Designing an antibody Fv against a STAS domain

This site poses a problem of mixed chemistry: a binder must cover greasy side chains spread over helix, strand and loop while accommodating the charged groups and exposed backbone beside them. The target is a STAS domain-containing protein from the Rhizobium/Agrobacterium group. None of these binders has been made or tested, and all structures and binding effects are computed.

Target sequence: MVPEILTLPSSLSIRGITAAHESLLDALKTNKAVTIDIPADAHADLSFIQLIEASRVYARTEGKYVTLMKPASQSVLDTLRRGGFLNDMDEASRLFWLHGKEIQ

Starting Fv: VH: QVQLQQPGAELVKPGASVRLSCKASGYTFTSGSIYWVRQRPGQGLQSIGGIDPESGKTNFNERFKTKATLTVDKSSSIAYLQLNSLTSEDSAVYYCTRELEVNGIKLLDYWGQGTLVTVSA VL: DIQMTQTTSSLSASLGDRVTISCRASQDIDFHINWYQQKPDGTVKLLIYYVVNYGSGVSSRFSGSGSGTDYSLTIKNLEQEDIATYFCQQYKSLPLTFGGGTKLEIK

Predicted starting complex, target first:
């Protein structure tokens, strides 16, 4: 047994995001804790980052836990950087996306 | 990179006190707590307590409440563990580690190399 | 205090093996568990937090599982650098408590 693990598809762009959104919402509705597994080869864009950020807000509001199984891959990290999320990143976001790694 | 620097060793006499330092670098010192852990020879890890560097607020394992004092110097990014009335039972390695607590998740993600305290007559 | 028990104190295995290290809590800790690796030189590293999440820079050869009172750490494809002592740790309630450790040796 483990926390509910939600494994996402490798395509996490705007075209694939509706299924990921529905899966994540369903997991958070039925579980108090969800761990998201993003494949290392996933292609994520800004819409994916925004989906994940929205799920963190929802979980916080509902007293639930959402985590990433692994720290952001280079692809996800690059998207975070391009979207400006790495600037002034708070500690909760640094733990969530980077597992406590400090960015230079 | 996050780094917690501790002196390698301290030799002290029974009945004395010692103050162990833990110098933090590579992150904003007030963004995480400093936690202290003891390991006696051949034994496991035993928590001592932690200090929030922003507020100075501490929590202690009840076992160490009178043995140990925790303080910080925010301006130099140093945490201190003072151990009082030392006996041979206090001979151990003392680690400092960074504690993060966010949204119900609590973990010790970076550790110092430990200070070996030897109490001998 | 919540007691954490690792009944296996020492474990011997071969390169390439898969090993599982068990940890039992004295009461339900509801996934509030972390795992640490202590190398022979005394250096300590966070491996896994909240049952399944990887610490920074941790190999995918490590994995965690469990619920309630029973938790485990699995290491697959053992390598020489896995020689270490492994500790579970609960944070459901203060004080933070650790298991007694499981020393892994590679024969």
């Amino acid at each position: 047994m483990v926390p509910e693990i939600l494994t996402l598809p490798s395509s996490l762009s705007i075209r694939g995001i509706t299924a990921a959104h529905e899966s994540l919402l369903d997991a958070l509705k039925t579980n108090k804790a969800v761990t998201i597994d993003i494949p290392a080869d996933a292609h994520a864009d800004l819409s994916f980052i925004q989906l994940i950020e929205a799920s963190r807000v929802y979980a916080r509001t509902e007293g639930k836990y959402v985590t990433l199984m692994k720290p952001a891959s280079q692809s996800v990290l690059d998207t975070l950087r391009r979207g400006g999320f790495l600037n002034d990143m708070d500690e909760a976001s640094r733990l969530f996306w980077l597992h406590g790694k400090e960015i230079q | 990179q996050v780094q917690l620097q501790q002196p390698g060793a301290e030799l002290v006499k029974p009945g004395a006190s010692v103050r162990l330092s833990c110098k933090a670098s590579g992150y904003t010192f007030t963004s995480g707590s400093i936690y202290w852990v003891r390991q006696r020879p051949g034994q496991g890890l035993q928590s001592i307590g932690g200090i929030d560097p922003e507020s100075g607020k501490t929590n202690f394992n009840e076992r160490f409440k009178t043995k140990a004092t925790l303080t910080v110097d925010k301006s130099s990014s140093i945490a201190y563990l003072q151990l009082n009335s030392l006996t041979s039972e206090d001979s151990a390695v003392y680690y400092c580690t960074r504690e993060l607590e966010v949204n119900g998740i609590k973990l010790l993600d970076y550790w110092g190399q430990g200070t070996l305290v030897t109490v001998s007559a | 205090d919540i007691q954490m028990t690792q009944t296996t104190s020492s474990l011997s295995a071969s390169l390439g093996d898969r090993v599982t290290i068990s940890c039992r809590a004295s009461q339900d800790i509801d996934f509030h568990i972390n795992w640490y690796q202590q190398k022979p030189d005394g250096t300590v590293k966070l491996l896994i937090y909240y049952v399944v999440n990887y610490g920074s820079g941790v190999s995918s050869r490590f994995s965690g599982s469990g619920s309630g009172t029973d938790y485990s750490l699995t290491i697959k494809n053992l390598e020489q650098e896995d020689i270490a002592t492994y500790f579970c740790q609960q944070y459901k309630s203060l004080p933070l408590t650790f298991g007694g450790g499981t020393k892994l040796e590679i024969k």

Numbering is sequential along each chain rather than following an antibody scheme. Each design is compared with the baseline, the best design so far, which changes only when a design improves on it.

1. Heavy-chain Glu101Ser replaces a CDR-H3 glutamate that has no steady target contact. Is it predicted to be a help, a hindrance or neither? A help, and Ser101 joins the baseline. The serine has no steady contact either, so contacts do not explain the gain. Removing a negative charge from a loop that lies near target Glu91 may contribute.

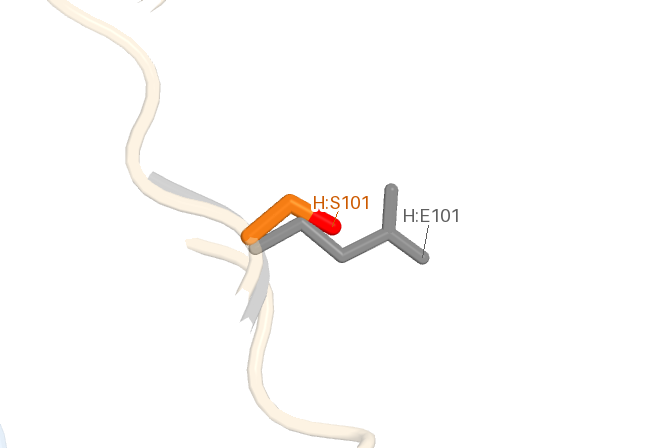
Heavy-chain Glu101Ser, with no target residue close enough to draw; close-ups show the old side chain in gray, the new one in orange and target residues in blue. Only one of the repeated predictions is pictured each time, with dashes for its possible hydrogen bonds; a bond that most other predictions lack is treated as absent in the text.

2. Light-chain Tyr54Phe alters a CDR-L2 residue that rests on target Met69 and Lys70 and hydrogen-bonds through backbone to Met69 and His99. Is the predicted effect beneficial, detrimental or neutral? Neutral, so Tyr54 stays. Phenylalanine keeps all these contacts, suggesting that the hydroxyl adds little.

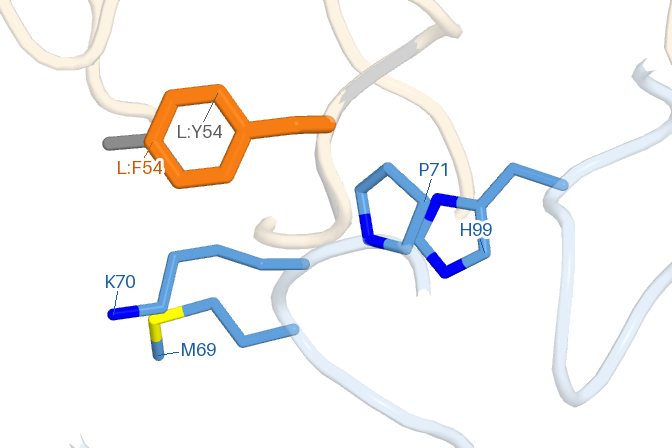
Light-chain Tyr54Phe with target Met69, Lys70, Pro71 and His99.

3. Heavy-chain Tyr27Trp/Val102Phe enlarges a CDR-H1 residue lying against target Glu102 and a CDR-H3 residue touching target Glu91 and Ala92. Does predicted binding drop? Yes, it drops, and neither substitution is kept. Trp27 only grazes Glu102, while Phe102 meets Ala92 and Leu95 but leaves Glu91. Either larger ring may fit poorly; the pair cannot tell us which.

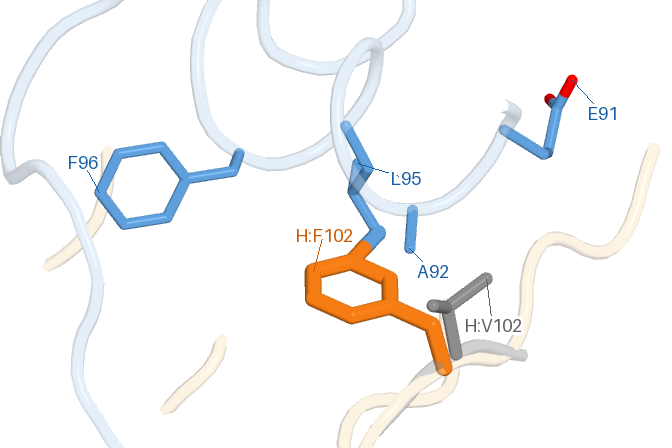
Heavy-chain Val102Phe with target Glu91, Ala92, Leu95 and Phe96.

4. Light-chain Asp30Trp replaces a CDR-L1 aspartate with no steady target contact in the baseline. Is predicted binding lower or higher afterward? Essentially the same, so Asp30 remains. The tryptophan lies against target Lys32, Ala33 and Tyr65, and light-chain Tyr50 gains contact with target Thr67. Touching more surface need not improve a design.

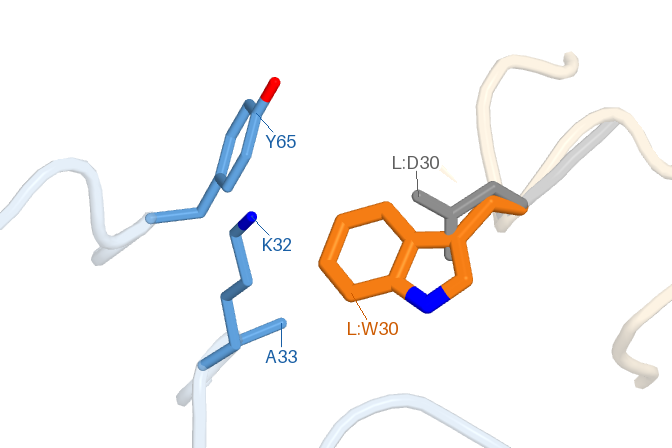
Light-chain Asp30Trp with target Lys32, Ala33 and Tyr65.

5. Heavy-chain Gly26Gln adds a side chain where CDR-H1 just brushes target Glu102. Should we expect it to help, hinder or do neither? Neither, really, and Gly26 stays. Glutamine comes no more firmly into contact, so this position is probably too peripheral to matter much.

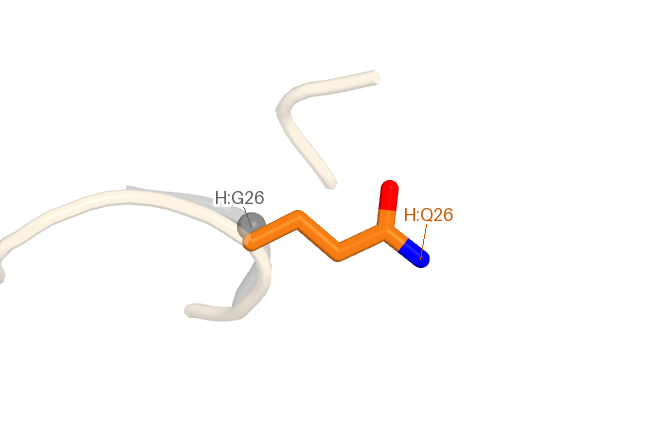
Heavy-chain Gly26Gln, with no target residue near enough to be drawn.

6. Heavy-chain Ser31Gln lengthens a CDR-H1 residue that sits against target Glu91. Which label fits the prediction: beneficial, detrimental or neutral? Neutral, and the baseline is unchanged. Glutamine only skims target Glu91 and Arg94, apparently finding no firm partner on this helix.

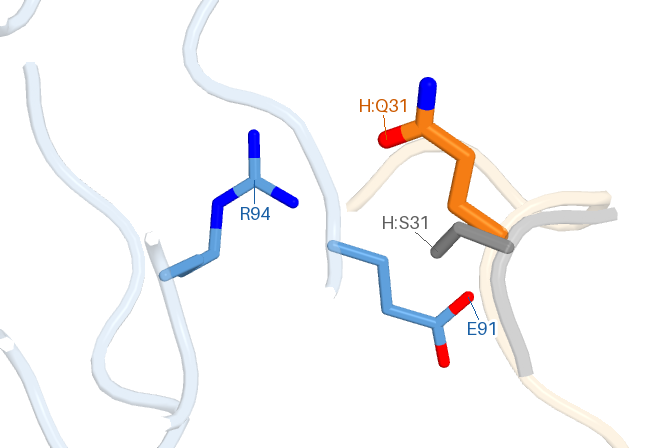
Heavy-chain Ser31Gln with target Glu91 and Arg94.

7. Heavy-chain Tyr27Phe/Ile105Tyr changes the ring against target Glu102 and a CDR-H3 isoleucine that touches target Leu95. Does modelled binding fall? Yes, it falls, and both substitutions are discarded. Phe27 still meets Glu102, and Tyr105 reaches target Thr67 as well as Leu95. These contacts do not explain the loss. The missing hydroxyl at 27 or the added bulk at 105 could be responsible.

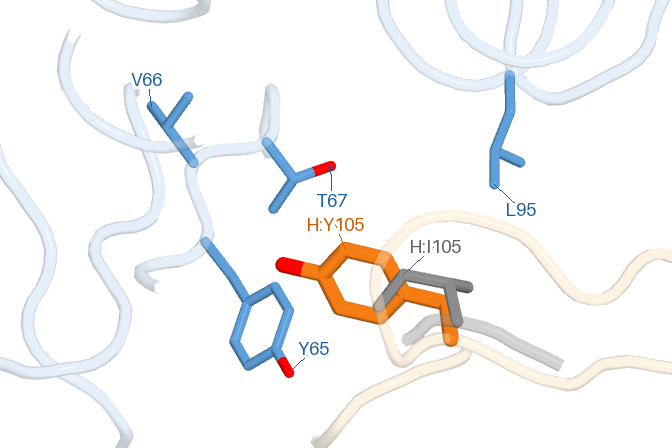
Heavy-chain Ile105Tyr with target Tyr65, Val66, Thr67 and Leu95.

8. Heavy-chain Val102Gln replaces the CDR-H3 valine on target Glu91 and Ala92. Does computed binding end up lower or higher? Higher, and Gln102 enters the baseline. Glutamine keeps both contacts and adds Leu95. A longer, flexible side chain with a polar tip plausibly suits a helix face that mixes charged and nonpolar groups.

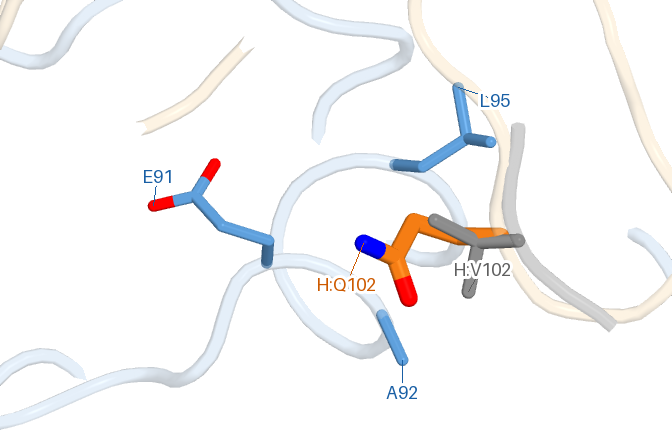
Heavy-chain Val102Gln with target Glu91, Ala92 and Leu95.

9. Light-chain His32Phe replaces a CDR-L1 histidine that hydrogen-bonds to target Tyr65. What is the predicted verdict: help, hindrance or neither? Neither, so His32 stays in the baseline. Phenylalanine packs against Tyr65 instead, while light-chain Val52 loses contact with target Pro3. The new packing may roughly repay what is given up.

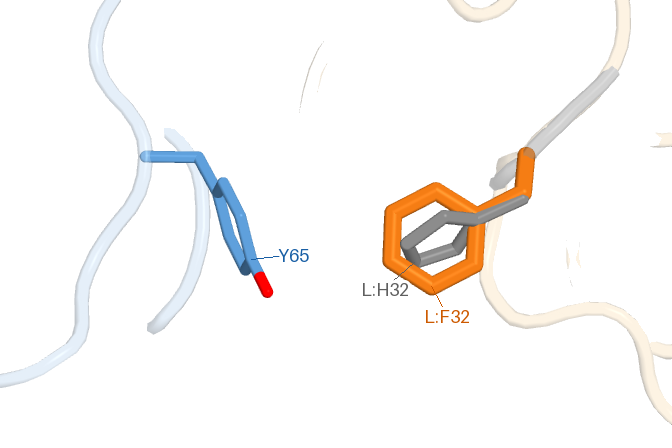
Light-chain His32Phe with target Tyr65.

10. Heavy-chain Ser31Asn puts a short amide in place of the serine touching target Glu91. Is the modelled effect beneficial, detrimental or neutral? Neutral, and Ser31 remains. Asparagine keeps the contact and adds a hydrogen bond to Glu91. If that bond is exposed, it may be worth little more than the bonds to water it replaces.

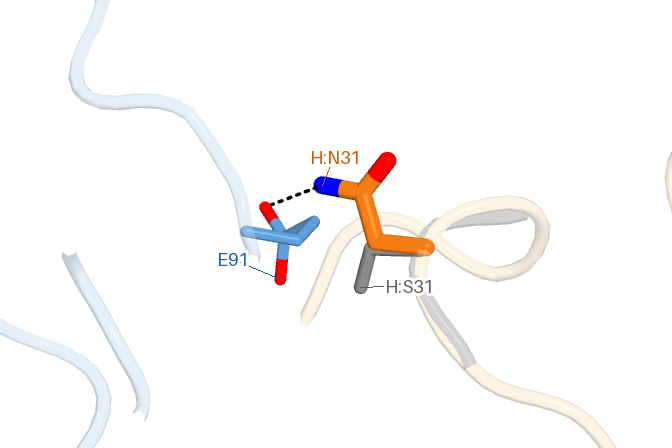
Heavy-chain Ser31Asn with target Glu91.

11. Heavy-chain Ser31Lys brings a positive charge to the same spot beside target Glu91. Is binding expected to drop? No, it holds steady, and the baseline stands. Lysine lies against Glu91 and forms a salt bridge with it, but also approaches the like charge of target Arg94. The two effects may cancel, or the position may simply matter little, as the glutamine and asparagine results suggest.

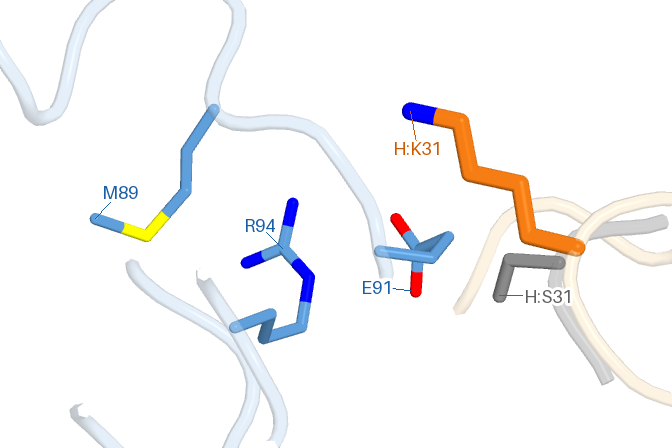
Heavy-chain Ser31Lys with target Met89, Glu91 and Arg94.

12. Heavy-chain Asp109Arg reverses the charge of a CDR-H3 residue that grazes target His99 and Gly100. Is predicted binding lower or higher? Neither; it is much the same, and Asp109 stays. Arginine is equally marginal, but other heavy-chain contacts shift. Arg98 gains a salt bridge to target Glu91, Gln102 reaches target Phe96, and Val2 trades packing on target Glu102 for a backbone hydrogen bond. Tyr27 and Ser31 lose their contacts, so gains and losses may balance.

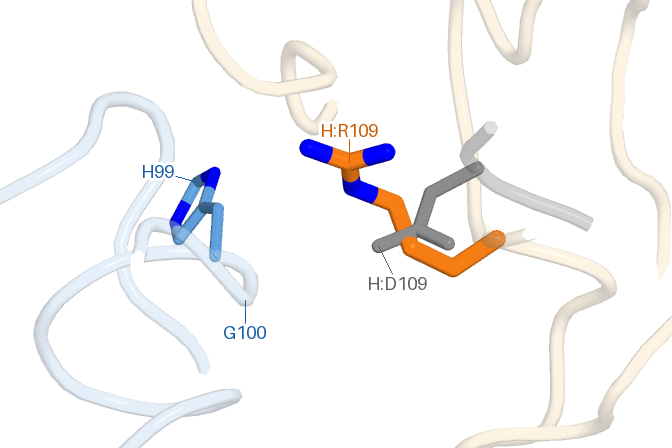
Heavy-chain Asp109Arg with target His99 and Gly100.

13. Heavy-chain Leu100Phe enlarges a CDR-H3 leucine in faint contact with target Leu95 and Gly100. Is it a help, a hindrance or neither in the model? A hindrance, so Leu100 is retained. The ring presses against target Glu91, Leu95 and Gly100, and light-chain Tyr49 gains contact with Leu95. However, heavy-chain Arg98 now lies near target Arg94. The extra bulk may shift the loop and bring these like charges together.

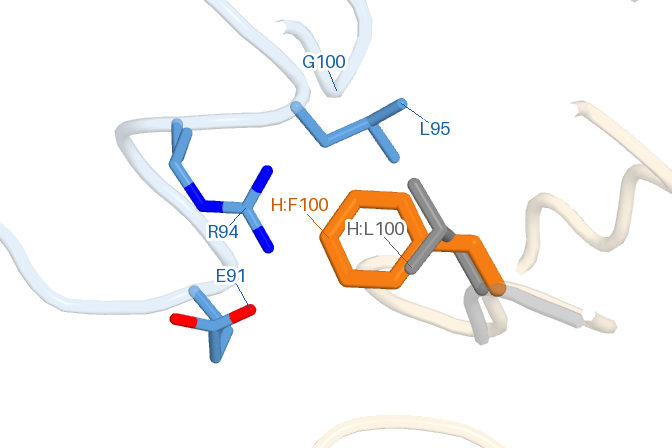
Heavy-chain Leu100Phe with target Glu91, Arg94, Leu95 and Gly100.

14. Heavy-chain Leu107Val/light-chain His32Phe changes a CDR-H3 leucine that hardly reaches target Leu95 and the histidine bonded to target Tyr65. Is the pair predicted to be beneficial, detrimental or neutral? Beneficial, and both join the baseline. Val107 packs against Leu95 and Phe32 against Tyr65. In the heavy chain, Leu100 settles onto target Glu91 and Leu95, and Ser101 gains a backbone hydrogen bond to Glu91. Ser31 and Gln102 lose contact with Glu91, and Ile105 with Leu95. Since His32Phe alone is neutral on the same baseline, the gain probably comes from the smaller valine letting CDR-H3 reseat, though it may need both substitutions.

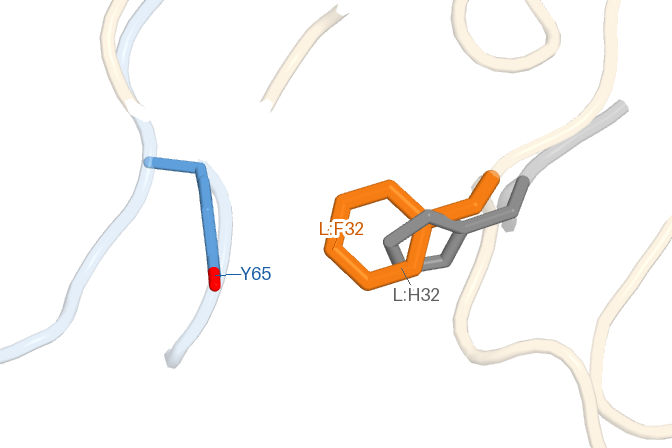
Light-chain His32Phe, one substitution of the pair, with target Tyr65.

15. Heavy-chain Leu100Lys/light-chain Asn53Ile replaces the leucine on target Glu91 and Leu95 and a CDR-L2 asparagine that hydrogen-bonds to target Thr67 and touches Met69. Does predicted binding drop? Yes, sharply, and the baseline keeps both residues. The model finds no reliable placement for the binder, so new contacts cannot be described. A charge beside Leu95 or the loss of the bond to Thr67 could each be costly, but their effects cannot be separated here.

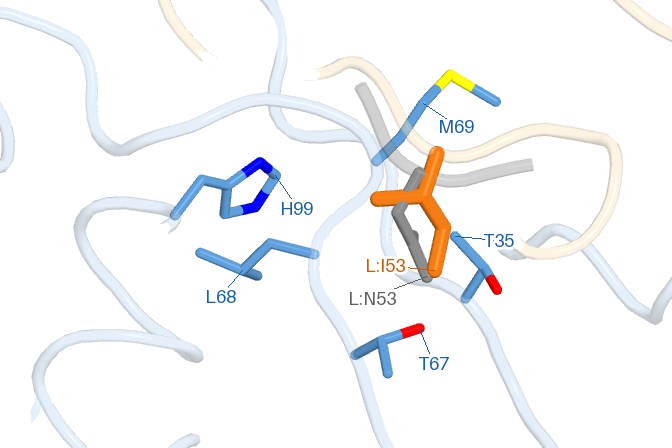
Light-chain Asn53Ile with target Thr35, Thr67, Leu68, Met69 and His99.

The best design overall is design 14, carrying heavy-chain Glu101Ser/Val102Gln/Leu107Val and light-chain His32Phe. It is predicted to bind far better than the starting Fv, and its interface is modelled with confidence.

Final Fv: VH: QVQLQQPGAELVKPGASVRLSCKASGYTFTSGSIYWVRQRPGQGLQSIGGIDPESGKTNFNERFKTKATLTVDKSSSIAYLQLNSLTSEDSAVYYCTRELSQNGIKVLDYWGQGTLVTVSA VL: DIQMTQTTSSLSASLGDRVTISCRASQDIDFFINWYQQKPDGTVKLLIYYVVNYGSGVSSRFSGSGSGTDYSLTIKNLEQEDIATYFCQQYKSLPLTFGGGTKLEIK

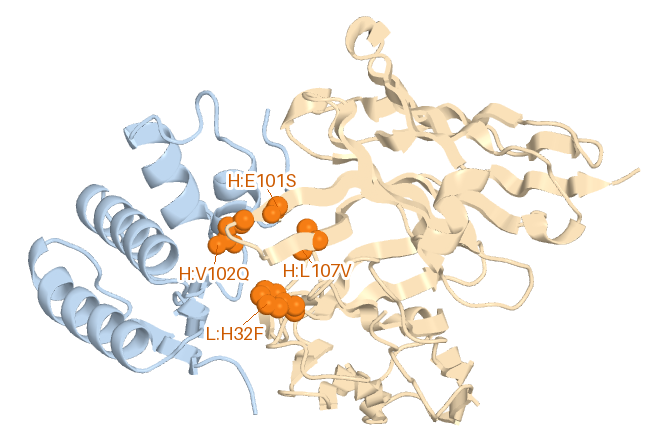
The whole final complex, with the target in pale blue, the binder in pale orange and side chains that differ from the start as orange spheres.

What does this target want from a binder? At the helix bearing target Glu91 and Leu95, the predictions favor a CDR-H3 with modest side chains: small, uncharged Ser101 and aliphatic Leu100 and Val107. Flexible, polar heavy-chain Gln102 touches target Ala92, Leu95 and Phe96 and hydrogen-bonds to the backbone of Val66. Heavy-chain Arg98 supplies a positive charge for target Glu102, against which heavy-chain Val2 and Tyr27 also lie.

On the light chain, the modelled interface uses aromatic and aliphatic residues at 31 and 50 to 52 to cover target Val2, Pro3, Ala33 and Thr35, while Phe32 meets target Tyr65. Light-chain Tyr49 contacts target Leu95 and His99, polar Asn53 bonds to target Thr67, and either tyrosine or phenylalanine serves at 54 against target Met69. Many of these positions are never varied, so their importance is inferred from contacts alone.

The predictions disfavor phenylalanine at heavy-chain 100 and, most strongly, the pairing of lysine there with isoleucine at light-chain 53. They also disfavor replacing heavy-chain Tyr27 while adding a ring at 102 or 105, although the blame within these pairs is unresolved. The substitutions tried at heavy-chain 26, 31 and 109 and light-chain 30 bring no predicted gain, even when they add a hydrogen bond, a salt bridge or more packing.